The target is a BON domain-containing protein, or possibly one domain of it: MVFKAATFHGTELYLESEQARRSALESAVANALAVAGGIDASDVTVTAAGQEIRLDGSVATLQEVRRATAVAESIRGVRLVRNRIVVG

The starting binder is a nanobody, numbered sequentially rather than by an antibody scheme: QVQLVESGGGLVQAEGSLRLSCLVSGDVFSINPIGWYRQAPGKQREFVARIFPGGDTEYADSVRGRFTISKDNSKKTLYLQMGSLQPEDTAVYYCRLFGREDYWGQGTQVTVSS

Structure prediction before any mutation:
């Protein structure tokens, strides 16, 4: 286990903290989609910008498109979901 | 078979407004992205706006803030609300359904007079 930057103050710590938060949000949404019932999200890509989540890729049904938004919206820290998933 | 029929075009004064409609036959309306393109005389056809099955929208920079794309799944109808129209918006407007095969309407003429 390596703890770097956590003991420093300044711009570097802020940038690493912001990147870590964005990666954690992306991971949380991606993991939630992977385990959610009612959707096969294997072709869904999750991108975070701040507290906004963009969903891209494809699913088999319109019900799954709607399901993806609902799952992403349920994750703490997500303020807005932009769903660009296509069916097919 | 999928058919797209545009309507609502016409002659309008600069700074005016117009709403285009595109009626889509068939069950593919709700599951595909659908949008608008336009072509002015002597120019290439250009993207105007698109709406995705999940509700997100995308606009060309030249129309953002002035045009609003929307759809009504129950009526299988795509809309384009055009505001603050300028002479450079004069074009034939085409509806496009983005599926495995692309489907296009016949187009509707919009003419903006100065």
């Amino acid at each position: 286990m390596v703890f770097k930057a956590a003991t420093f103050h300044g711009t570097e710590l802020y940038l690493e903290s912001e990147q870590a938060r964005r990666s954690a949000l992306e991971s949380a949404v991606a993991n939630a989609l992977a385990v959610a019932g009612g959707i096969d999200a294997s072709d869904v890509t999750v991108t975070a910008a701040g507290q906004e989540i963009r969903l891209d890729g494809s699913v088999a049904t319109l019900q799954e498109v709607r399901r993806a938004t609902a799952v992403a919206e349920s994750i703490r820290g997500v303020r807005l979901v932009r769903n660009r998933i296509v069916v097919g | 078979q999928v058919q797209l029929v545009e309507s609502g075009g016409g002659l309008v004064q600069a700074e005016g407004s117009l709403r285009l409609s595109c009626l889509v036959s068939g069950d593919v309306f709700s599951i595909n992205p659908i949008g608008w393109y336009r072509q002015a005389p002597g120019k290439q056809r250009e993207f105007v706006a698109r709406i995705f099955p999940g509700g997100d929208t995308e606009y060309a920079d030249s129309v953002r803030g002035r045009f609003t794309i929307s759809k009504d799944n129950s009526k299988k109808t795509l809309y384009l609300q055009m505001g603050s129209l300028q002479p450079e918006d004069t074009a034939v407007y085409y509806c496009r359904l983005f599926g495995r095969e692309d489907y296009w309407g016949q187009g509707t003429q919009v003419t903006v007079s100065s």

The site comprises the target's helical L62 and V65, strand residues R82 and N83, and the loop from R84 to V87. From the binder's CDR1, I31 rests against target V87 and P33 against V86. From CDR2, F52 lies on target R84, D56 forms salt bridges with both arginines, and T57 makes a backbone hydrogen bond to R82. All structures and outcomes here are computed, and none has been checked by experiment.

The first step makes the binder edits I31->M and G54->L. I31 sits on target V87, while G54 grazes V65 and N83. For this variant, the predicted strength of binding shrinks. No reliable binding geometry emerges, perhaps because leucine needs room that glycine does not.

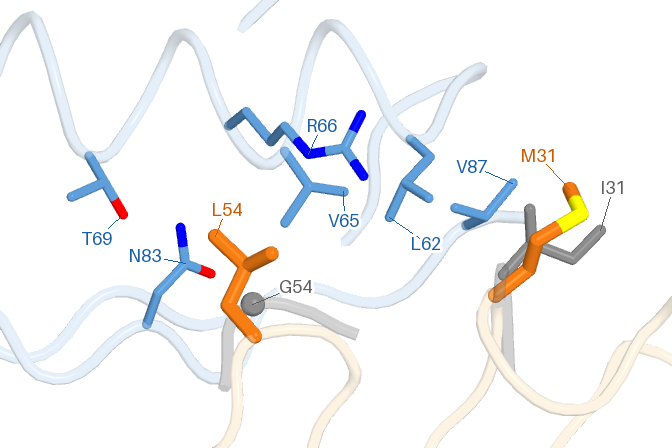
G54->L and I31->M near target V65, N83 and V87, with old side chains gray, new ones orange and target residues blue. The close-ups each come from a single predicted structure, whose polar contacts are dashed; only those that persist from model to model count as bonds in the text.

Next come P53->E, G54->Y and D56->L. P53 skims target L62, V65 and I85, G54 lies near V65, and D56 pairs with the arginines. What these edits produce is weaker predicted binding. The placement is uncertain; a charge beside nonpolar residues or a distorted CDR2 turn could be responsible.

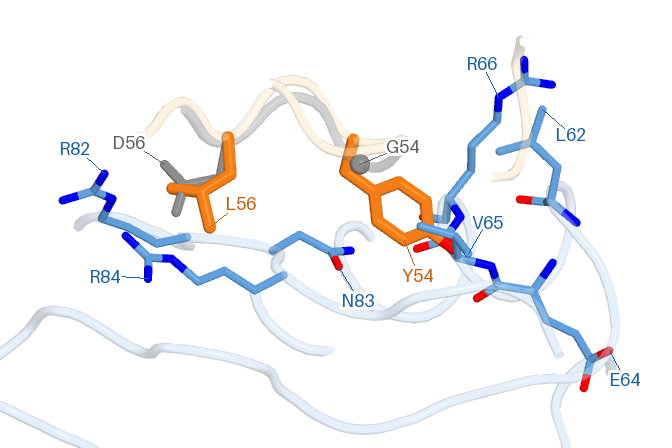
D56->L and G54->Y, overlaid on the earlier complex, near target V65, R82 and R84.

Still on the starting sequence, I31->F, P33->K and D102->E change the residues on target V87 and V86, plus a CDR3 residue with no lasting contact. If tested, this variant is expected to come out ahead, and its edits are carried forward. F31 keeps the V87 contact and adds a hydrogen bond between the backbones. K33 hardly reaches V86, but binder N32 and P53 now settle against it, and E58 against target R84. The loops probably seat better, though no single edit can be credited.

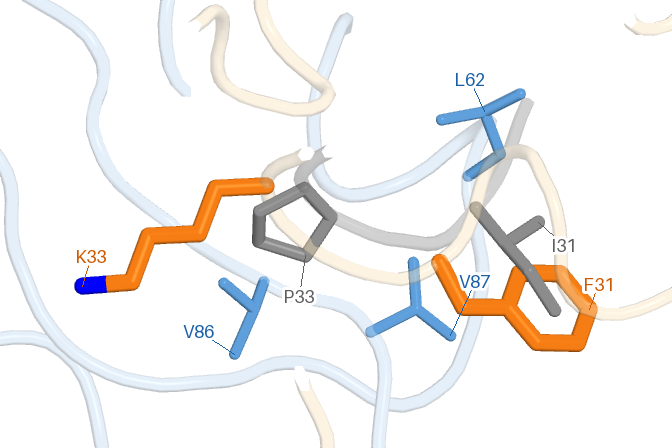
I31->F and P33->K beside target L62, V86 and V87.

S30->R, F31->Y, F52->S and T57->V alter a glancing contact with target L62 and the contacts with V87, R84 and R82, respectively. The binder carrying them is predicted to fall far short of the best design so far. It has no dependable placement, and losing the ring against R84 is one plausible cause.

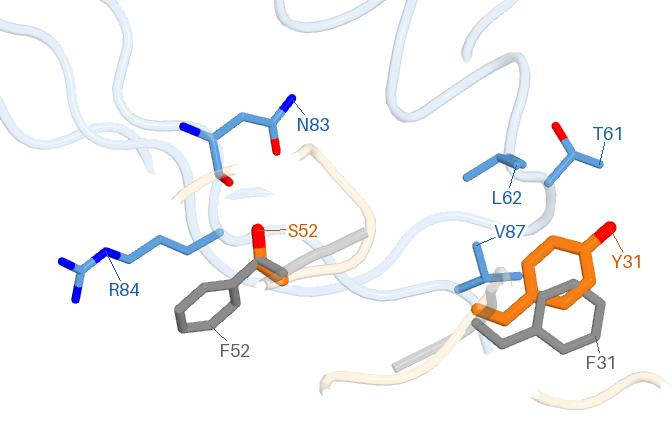
F31->Y and F52->S, overlaid on the earlier complex, near target R84 and V87.

N32->D, F52->R and G54->L replace the residues on target V86 and R84 and the glycine near V65. Swapped into the best design so far, they severely impair modelled binding. The contacts are uncertain, but an arginine facing target R84 would presumably be repelled.

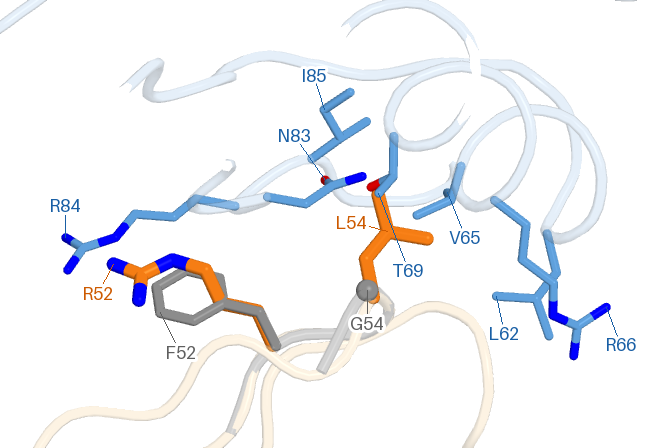
G54->L and F52->R, overlaid on the earlier complex, near target V65 and R84.

F31->V, N32->V and D56->P change the partners of target V87, V86 and the arginines. Of the two designs, the better predicted binder is the best design so far, by a wide margin. The variant finds no convincing fit; proline may strain CDR2 while the branched valines disturb CDR1.

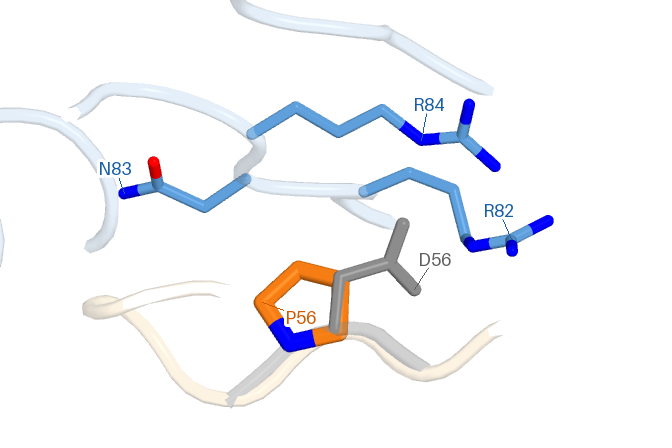
D56->P, overlaid on the earlier complex, beside target R82, N83 and R84.

The next step combines S30->K near target L62, P53->H on V86, and T57->W at the hydrogen bond to R82. Predicted binding strength drops sharply. With no trustworthy arrangement to inspect, crowding by the larger side chains is only a guess.

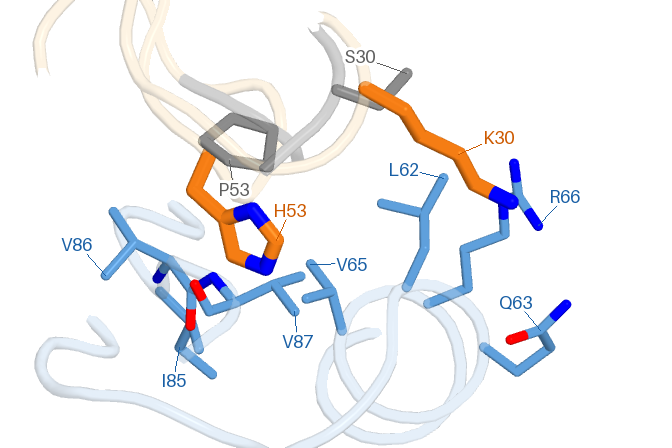
P53->H and S30->K, overlaid on the earlier complex, near target L62, V65 and V86.

S30->D, F52->V and D56->Y edit the serine near target L62, the ring on R84 and the acid bridging both arginines. The computed result is much weaker binding. The complex is poorly defined, possibly because R84 loses its aromatic and acidic partners together.

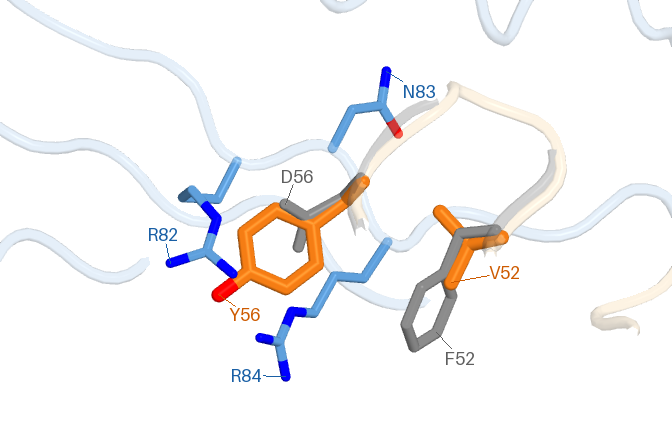
D56->Y and F52->V, overlaid on the earlier complex, beside target R82 and R84.

T57->E and E58->D act on the residue hydrogen-bonded to target R82 and the glutamate that lies against R84 and pairs with its charge. In a test, this variant is expected to beat the best design so far, and both edits stay. E57 only brushes R82, but D58 forms salt bridges with both arginines. Extra negative charge probably suits this basic patch, even though binder R50 now sits close to target R84.

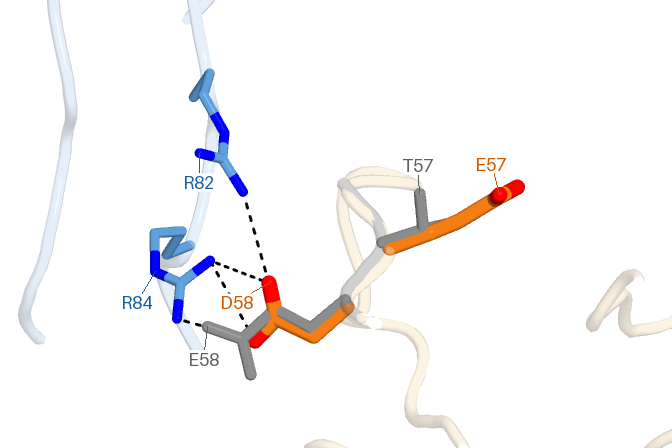
E58->D and T57->E beside target R82 and R84.

S30->F, K33->A, F52->W and D58->Q follow. S30 and K33 lightly touch target L62 and V86, F52 lies on R84, and D58 holds its salt bridges. This binder outperforms the best design so far in predicted binding, and all four edits are kept. F30 rests on L62, and W52 adds a hydrogen bond to the R84 backbone while still lying against that residue. A33 and Q58 make only marginal contact, P53 eases off target V86, and binder R50 no longer crowds R84. The aromatic contacts and reduced repulsion plausibly outweigh the lost salt bridges.

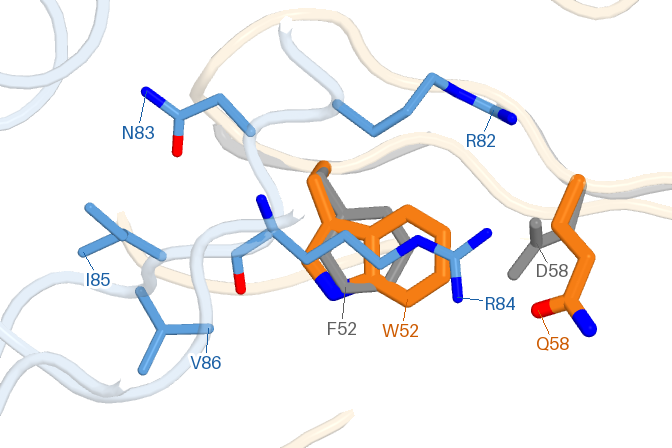
F52->W and D58->Q near target R82, R84 and V86.

F30->S, F31->N, W52->F and Q58->E change the rings covering target L62, V87 and R84, and the glutamine at the edge of R84. Introduced together, they greatly impair predicted binding. N31 preserves the V87 contacts, but neither it nor S30 covers L62. F52 lacks tryptophan's hydrogen bond, E58 hardly reaches R84, and P53 replaces N32 against target V86. Uncovering L62 and losing that bond are the likely costs.

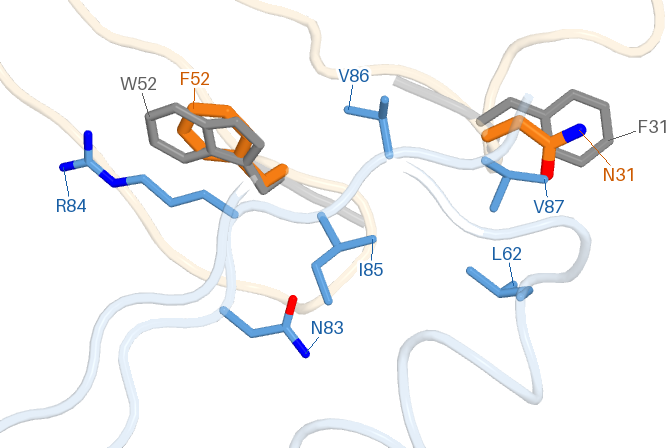
F31->N and W52->F near target L62, R84 and V87.

F30->N and P53->I replace a ring on target L62 and the proline skimming L62, V65, I85 and V86. Between this variant and the best design so far, the prediction strongly favors the latter. I53 reaches L62, but N30 makes no lasting contact, and F31 loses both L62 and V87, backbone bond included. CDR1 seems to have been dislodged.

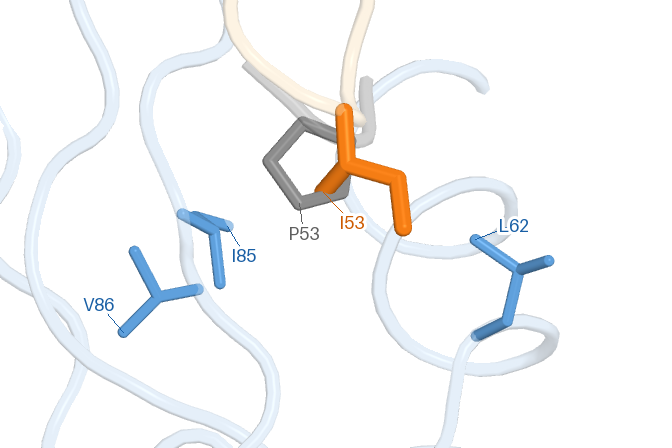
P53->I beside target L62, I85 and V86.

N32->L, W52->S, P53->R and D56->F alter the contact with target V86, the ring on R84, the neighboring proline and the salt bridges to the arginines. For this variant, modelled binding strength falls steeply. No clear binding mode remains, so the contacts cannot tell us which edit matters.

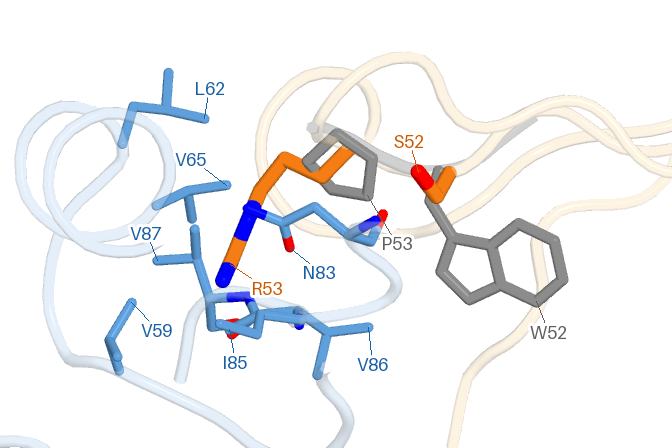
P53->R and W52->S, overlaid on the earlier complex, near target L62, I85 and V86.

D56->Y and Q58->E replace the acid between target R82 and R84 and the glutamine grazing R84. What they produce is essentially unaltered predicted binding, and they are not adopted. Y56 lies along R82, N83 and R84, E58 forms a salt bridge with R84, and W52 gains target V86. Meanwhile F31 loses L62, and E57 loses a backbone hydrogen bond to R82. Gains and losses apparently cancel, so D56 is replaceable in this setting.

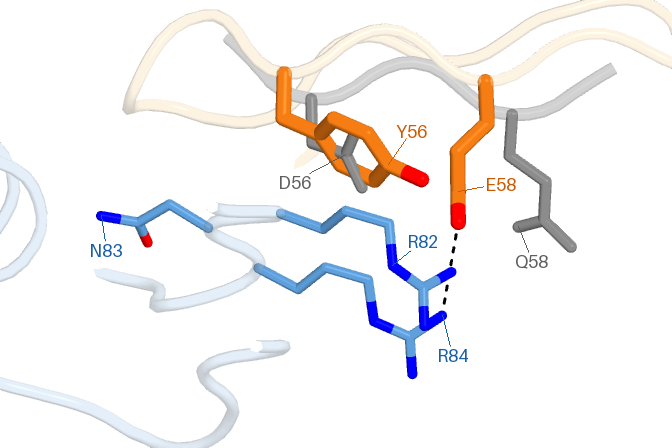
D56->Y and Q58->E beside target R82, N83 and R84.

F31->Y, N32->G and D56->E change the residues on target L62 and V87, on V86, and on the arginines. If tested, this variant is expected to trail the best design so far. The V87 contacts and salt bridges survive, but Y31 leaves L62, E56 no longer lies against R84, and E57 loses its bond to R82. G32 scarcely meets V86, although binder W52 and P53 close in on it. A looser overall fit may explain the loss.

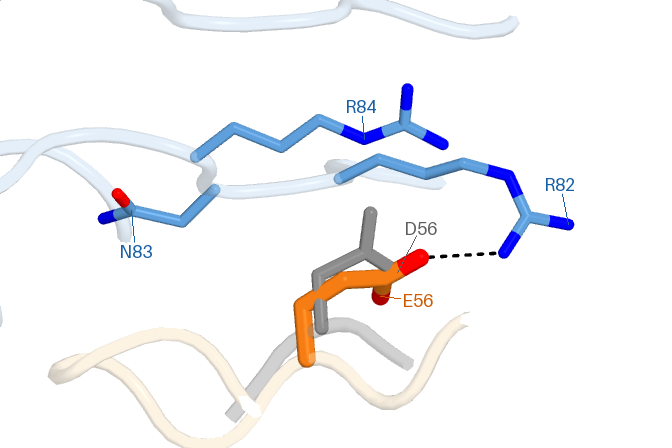
D56->E beside target R82, N83 and R84.

N32->D and P53->S replace the asparagine on target V86 and the proline bordering the nonpolar patch. The binder carrying them is predicted to underperform the best design so far by a large margin. It cannot be placed reliably; a charge against valine and a more flexible turn are both possible causes.

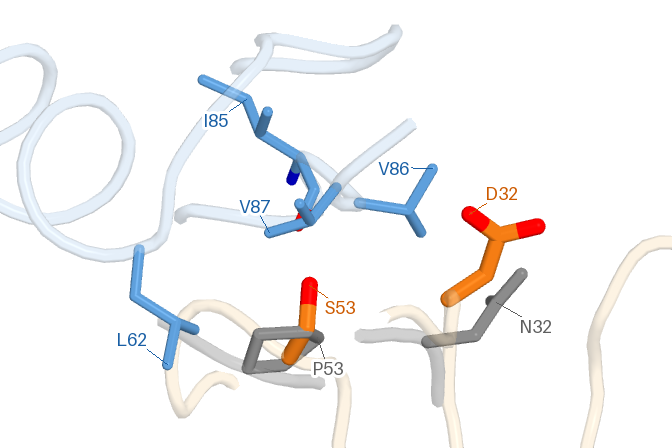
N32->D and P53->S, overlaid on the earlier complex, near target L62, I85 and V86.

The best design overall carries S30->F, I31->F, P33->A, F52->W, T57->E, E58->Q and D102->E. Its interface is modelled with confidence, and it is predicted to bind far better than the start: QVQLVESGGGLVQAEGSLRLSCLVSGDVFFFNAIGWYRQAPGKQREFVARIWPGGDEQYADSVRGRFTISKDNSKKTLYLQMGSLQPEDTAVYYCRLFGREEYWGQGTQVTVSS

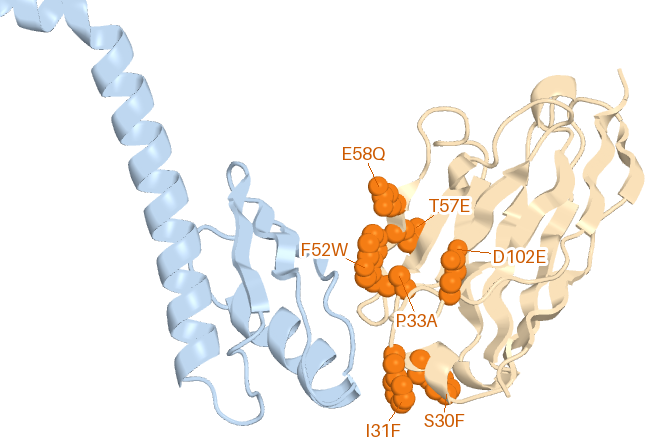
The whole final complex, with the target pale blue, the binder pale orange and side chains that differ from the start as orange spheres.

Against this target, the predictions favor a binder that covers the nonpolar patch with CDR1 and engages the arginines with CDR2. In CDR1, that means phenylalanines at 30 and 31 over target L62 and V87, a backbone hydrogen bond from 31 to V87, and a neutral asparagine at 32 against V86. In CDR2, it means tryptophan at 52 to lie on target R84 and bond to its backbone, with acidic residues at 56 and 57 near the arginines. Tyrosine at 56 is tolerated alongside W52 and E58.

The predictions disfavor small or polar replacements for the CDR1 rings, a nonaromatic residue at 52, an acid at 32, and changes to the compact P53 and G54 turn. Since every step combines edits, each of these preferences is an inference from variants that also differ elsewhere.